Nanobody variants against a YozE SAM-like domain

This site on a YozE SAM-like domain-containing protein from Rhodospirillales poses a mixed chemical problem. Aromatic rings and a methionine lie alongside acidic groups and several arginines, so a binder has to cover nonpolar surface while leaving the charges either paired or wet. The structures and binding effects described here are all computed predictions, not experimental findings.

Target sequence: MIAVSDTIIVGHLIMYRWPMTFREYIAQRRCGDNPQGDFVGDARRDRNFPDVQSWPGLKLYLVRRGACEEAIAAAQIVWQGYRAALRRQAGA

Starting nanobody: QLQLVESGGGLVQAGGSMRLSCAASRNIERLPVGWHRQAPGKQRELVAKIANIWIDYADSVKGRFTISRDNTKNTVYLQMNSLKVEDTAVYYCAAFKNEELEVYWGQGTQVTVSS

Folding the sequences together gives this model.
Amino acid sequence: MIAVSDTIIVGHLIMYRWPMTFREYIAQRRCGDNPQGDFVGDARRDRNFPDVQSWPGLKLYLVRRGACEEAIAAAQIVWQGYRAALRRQAGA
Amino acid sequence: QLQLVESGGGLVQAGGSMRLSCAASRNIERLPVGWHRQAPGKQRELVAKIANIWIDYADSVKGRFTISRDNTKNTVYLQMNSLKVEDTAVYYCAAFKNEELEVYWGQGTQVTVSS
């Protein structure tokens, strides 16, 4: 496991891993010409996009900004891609 | 292979300023890049990071340090103002590549703040 604060000791190991945040995933994610790509592009232009820690936290932010149901559904798909990337990172 | 080279460290008096540079061998525009530091006997800690347009700082440096990026030079900077003795450490630049699940580290540059 990697935390934002750099060095983590897990049992008898010192590990230098980058705890990937959703914003960092968004920064690197390829944008397609589809609703998911629209979400990613909108997020990249949003200076106030939060460092979300959960899907409910992300959903709340989007609802408060007036996102429609289609935009929220696209965001959920992108979030699941991030969760999958985190699982790959943890299993590495 | 992405290589990162830090420069700009040295000796400075408390209250002074210093700018660190992290030069990358490849384009790093889409990569999260961070500055970390490690004082003697301490764990390496995040100081500042930038991804896309988003910037985060450790509480201990907020208002004193500024991270910035010049994509035309593949370089990330850390401007350090109002330096304190506690800021003495080796400073490392790091970048994260999501597809490879790899963190790339520079060799570090020593910053020593004297009273």

Numbering is sequential along each chain and follows no antibody scheme. In the starting model, binder Pro32, Phe96 and Val103 gather around target Trp18. In CDR2, binder Trp54 lies against helix and loop residues, while Lys49 and Asp56 form salt bridges with target Glu24 and Arg23, respectively. Each candidate is made from the best design so far, the incumbent, and compared with it.

The first candidate is P32N, in CDR1, where the proline rests against target Trp18, Glu24 and Gln28. Compared with the incumbent, it shows a large loss of predicted affinity. No reliable complex emerges. Asparagine probably supplies neither the ring's nonpolar surface nor its restraint on the backbone.

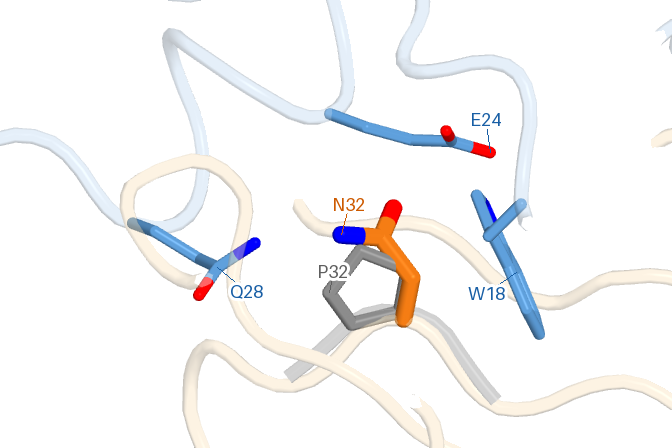
P32N laid onto the earlier pose, with the old side chain gray, the new one orange, and target Trp18, Glu24 and Gln28 blue. The close-ups each come from a single predicted structure, whose polar contacts are dashed; the text follows the consensus of the predictions, so the two can differ.

K97V replaces a CDR3 lysine that only grazes target Gln28. The variant is expected to surpass the incumbent in binding, and it takes its place. Valine touches Gln28 just as lightly, so the contacts do not explain the gain. Shedding a positive charge near an arginine-rich target may help.

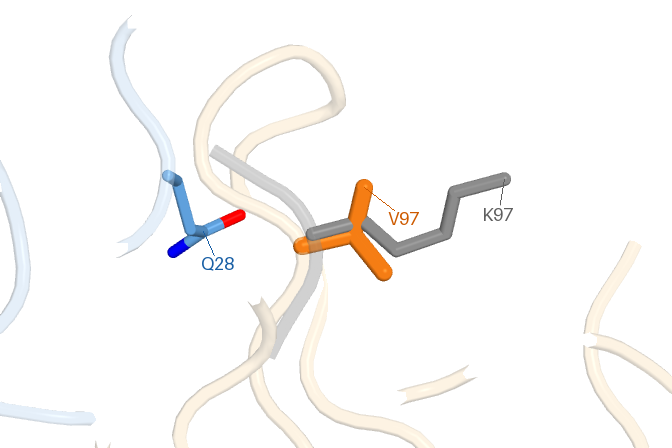
K97V beside target Gln28.

N52W changes a CDR2 asparagine that lies against target Ala27 and Arg44 and hydrogen-bonds to the latter's backbone. In a word, the prediction is neutral, and Asn52 stays. Tryptophan keeps both interactions with target Arg44 but gives up Ala27, and a few contacts shift elsewhere. The larger ring apparently finds nothing more to bury.

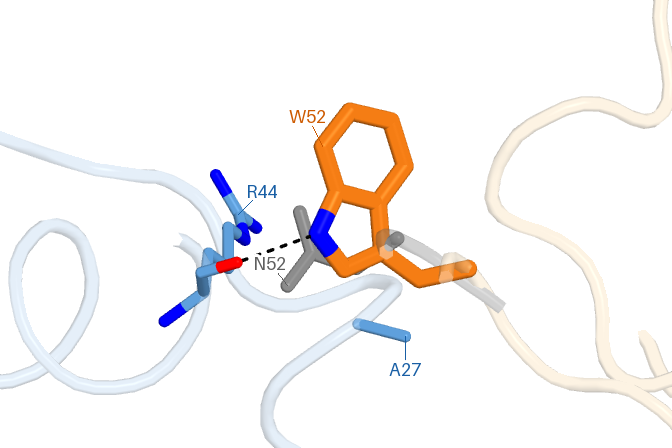
N52W with target Ala27 and Arg44.

W54E+L101N alters two loops. Binder Trp54 nestles among target Arg23, Ile26, Ala43, Arg44 and Phe49 and hydrogen-bonds to the Asp46 backbone, while Leu101 in CDR3 leans on target Arg88 and Gln89. Adding the pair should make binding much weaker. The binder can no longer be placed with confidence. Both mutations trade nonpolar surface for polar groups, a plausible cost that this candidate cannot divide between them.

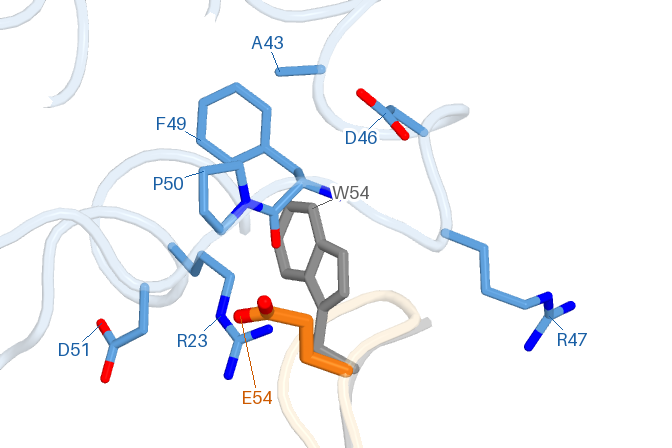
W54E laid onto the earlier pose, near target Arg23, Ala43, Asp46 and Phe49.

In A94V+N98H, both in CDR3, the alanine now only brushes target Trp18, and the asparagine contacts target Met20 and Gln28, bonding to the latter through its own backbone. Relative to the incumbent, this binder shows a loss of predicted affinity. Yet Val94 presses on target Trp18, and His98 adds target Tyr25 to the old contacts. Among other shifts, binder Phe96 loses its backbone hydrogen bond to target Gln28, so the added bulk may disturb the loop. Either mutation could be responsible.

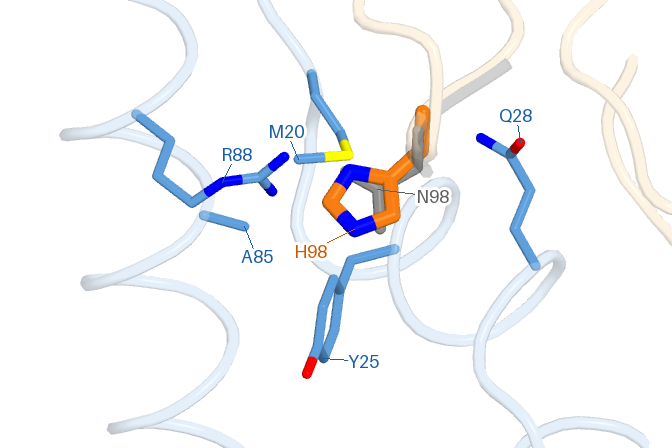
N98H with target Met20, Tyr25, Gln28, Ala85 and Arg88.

G34W puts an indole on a CDR1 glycine at the edge of target Trp18. The variant is expected to fall far short of the incumbent in binding. It has no dependable bound model, and I suspect the bare glycine leaves room that the target's tryptophan needs.

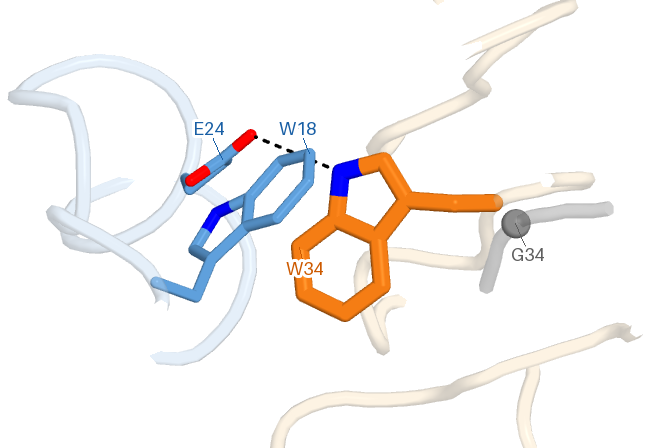
G34W with target Trp18 and Glu24.

G34L+W54Y places leucine at that same glycine by target Trp18, and tyrosine where binder Trp54 meets target Ile26, Phe49 and their neighbors. The short verdict on predicted binding is much worse. The binder finds no settled orientation. Leucine may crowd Trp18, tyrosine may fill the indole's space poorly, or both.

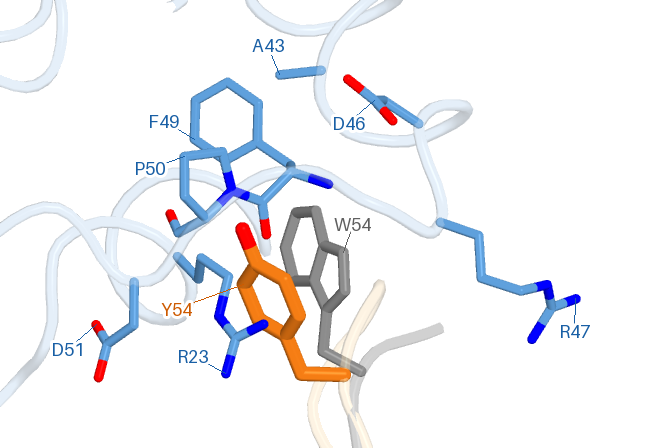
W54Y laid onto the earlier pose, near target Arg23, Ala43, Asp46 and Phe49.

V33Y+A95L enlarges a CDR1 residue and a CDR3 residue, each in marginal contact with target Trp18. Together they should weaken binding greatly. There is no trustworthy complex to inspect. These positions usually help pack a nanobody's own loop bases, so extra volume could distort the surface offered to the target.

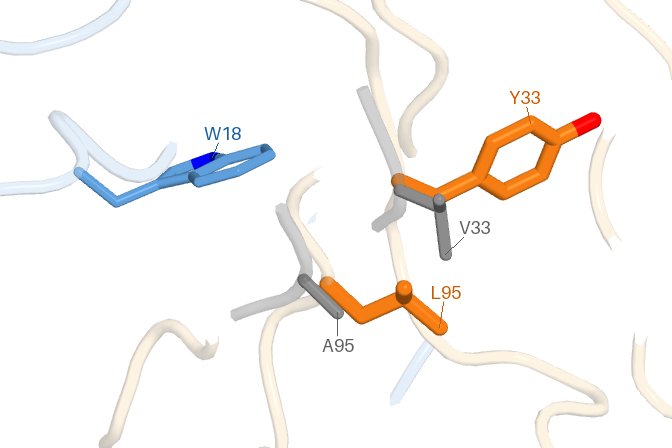
V33Y+A95L laid onto the earlier pose, beside target Trp18.

V33L alone adds one carbon to the binder valine that skims target Trp18. Against the incumbent, it shows a large drop in computed affinity. Leucine still hardly reaches Trp18, but the pose shifts: binder His36 and Lys49 come against that ring, and binder Leu31 leaves target Gln28. Position 33 seems to influence how its neighbors sit, which would explain such a cost from a conservative exchange.

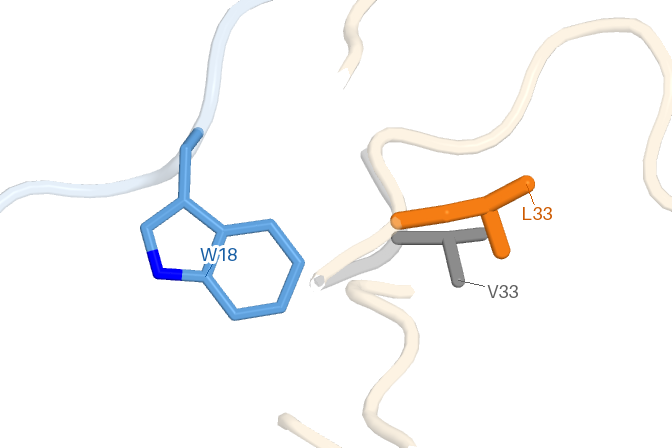
V33L beside target Trp18, with the old binder laid onto the new pose.

N98S shortens the CDR3 residue lying against target Met20 and Gln28. The variant is expected to bind about as well as the incumbent, which stays. Serine loses the packing but keeps the backbone hydrogen bond and makes another to target Gln28, perhaps an even trade.

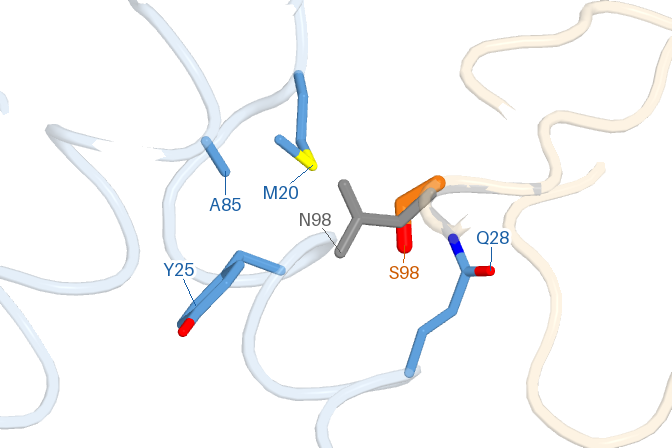
N98S with target Met20, Tyr25, Gln28 and Ala85.

P32R+L101E puts charges in place of the binder proline on target Trp18, Glu24 and Gln28 and the leucine on target Arg88 and Gln89. Summed up briefly, the prediction is far worse. Although each new charge has an opposite one nearby in the incumbent's complex, no convincing arrangement results. Losing the proline could be enough, as P32N suggests, but the two effects are not separated.

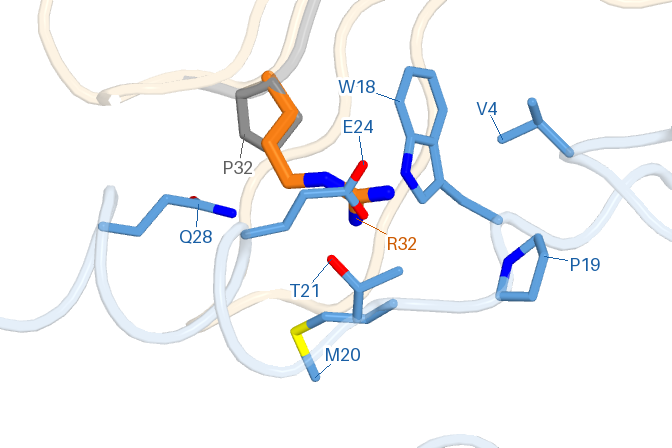
P32R laid onto the earlier pose, near target Trp18, Met20, Glu24 and Gln28.

W54S+L101H exchanges the binder indole between target Arg23 and Phe49 for serine, and the leucine on target Arg88 and Gln89 for histidine. These mutations should make binding far weaker. The binder's placement becomes uncertain. Serine presumably leaves the indole's space empty, and the histidine's share is unknown.

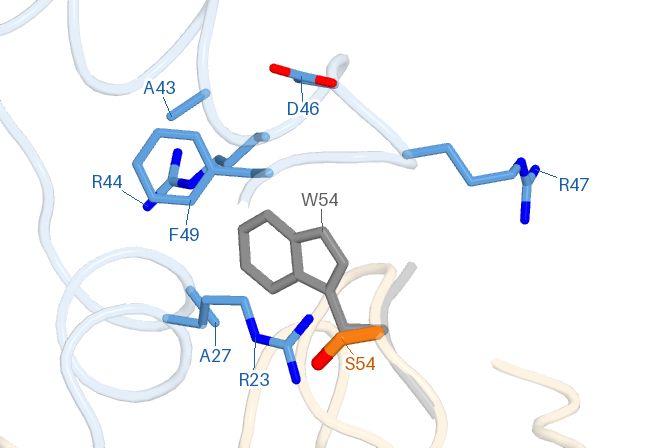
W54S laid onto the earlier pose, near target Arg23, Ala43, Arg44, Asp46 and Phe49.

A95F adds a ring to the CDR3 alanine that lightly touches target Trp18. In comparison with the incumbent, this binder loses predicted affinity. Phenylalanine engages Trp18 no more than alanine does, so the contacts give no explanation. Strain within the binder is one possibility.

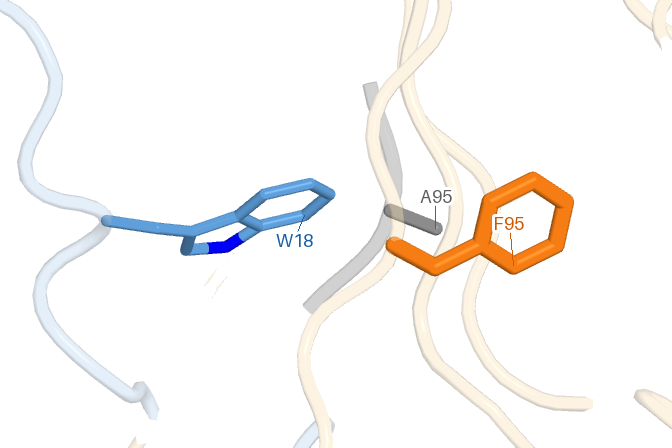
A95F beside target Trp18.

I53V+V97L trims a CDR2 isoleucine lying on target Arg45 and Arg47 and lengthens the CDR3 valine that grazes target Gln28. The variant is expected to bind better than the incumbent, and both mutations are carried forward. Val53 keeps only target Arg47, and Leu97 remains peripheral. Binder Arg30 gains a hydrogen bond to the target Ala27 backbone, while binder Ala51 and Arg44 lose contact with target Glu24 and Tyr16, respectively. A small resettling may underlie the gain, but neither mutation can be credited alone.

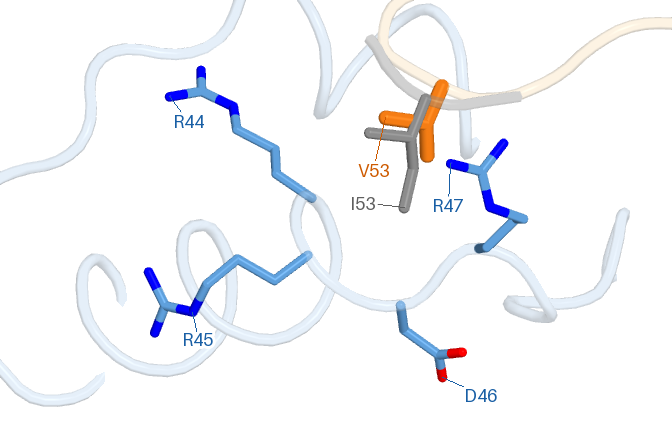
I53V with target Arg44, Arg45, Asp46 and Arg47.

N98L replaces an asparagine that, in this incumbent, rests on target Gln28 and bonds to it through the binder backbone. In a word, predicted binding is better, and this becomes the incumbent. Leucine preserves both interactions and also reaches target Met20 and Tyr25, a nonpolar patch that probably suits it better than an amide. Histidine reaches the same residues in a losing candidate, but it is more polar and comes with A94V.

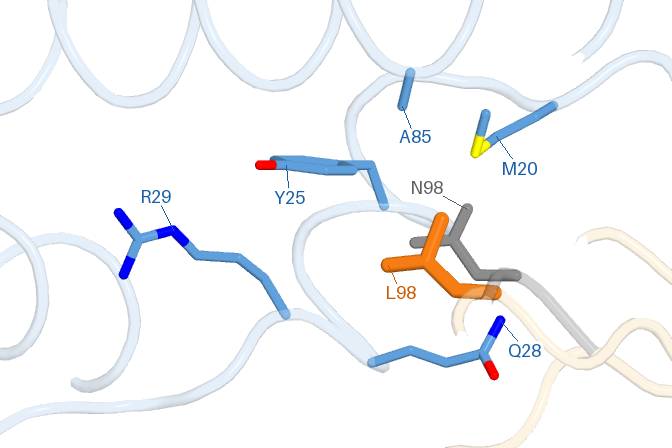
N98L with target Met20, Tyr25, Gln28, Arg29 and Ala85.

W54S, now on its own, changes the binder residue that contacts target Arg23, Ile26, Ala43, Arg44 and Phe49 and bonds to the Asp46 backbone. The mutation should make binding much weaker. No well-defined complex remains, even with binder Leu101 intact. The likely reason is that an indole both fills this recess and donates a hydrogen bond within it, and serine is too short for either job.

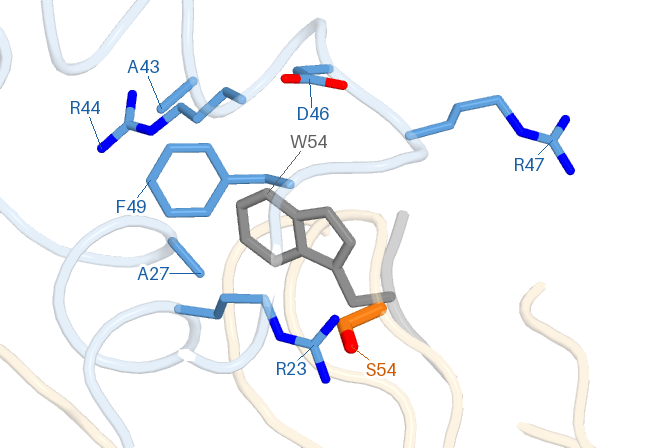
W54S laid onto the earlier pose, among target Arg23, Ala27, Ala43, Arg44, Asp46, Arg47 and Phe49.

The best design overall is the N98L candidate, which differs from the start by I53V+K97L+N98L. It ranks far above the start in predicted binding, and its interface is modelled with confidence.

Final nanobody: QLQLVESGGGLVQAGGSMRLSCAASRNIERLPVGWHRQAPGKQRELVAKIANVWIDYADSVKGRFTISRDNTKNTVYLQMNSLKVEDTAVYYCAAFLLEELEVYWGQGTQVTVSS

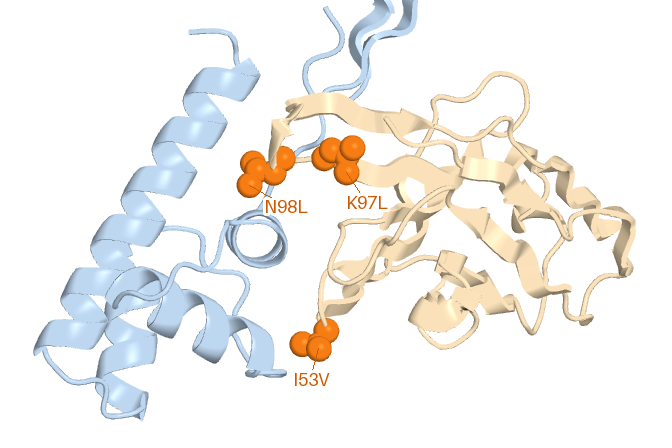
The whole final complex, with the target pale blue, the binder pale orange and the side chains that differ from the start as orange spheres.

The predictions favor a binder that keeps Trp54 in the recess by target Ile26 and Phe49, and Pro32 against target Trp18, Glu24 and Gln28. Single mutations support both choices. They also favor leucine at binder position 98, covering target Met20 and Tyr25 with the backbone bond to Gln28 intact, and an aliphatic residue over lysine at binder position 97. Val53 is supported only together with Leu97, and tryptophan at 52 offers nothing over asparagine.

The modelled interface also rests on binder Phe96, Val103 and Trp105 across target Tyr16, Trp18 and Met20, and on the salt bridges from binder Lys49 and Asp56, although none of these is varied. Binder Leu101 changes only in losing pairs, so its own importance remains open. What the predictions disfavor is replacing binder Trp54 or Pro32, or adding bulk at binder positions 33, 34 and 95, where small residues do best despite hardly touching target Trp18.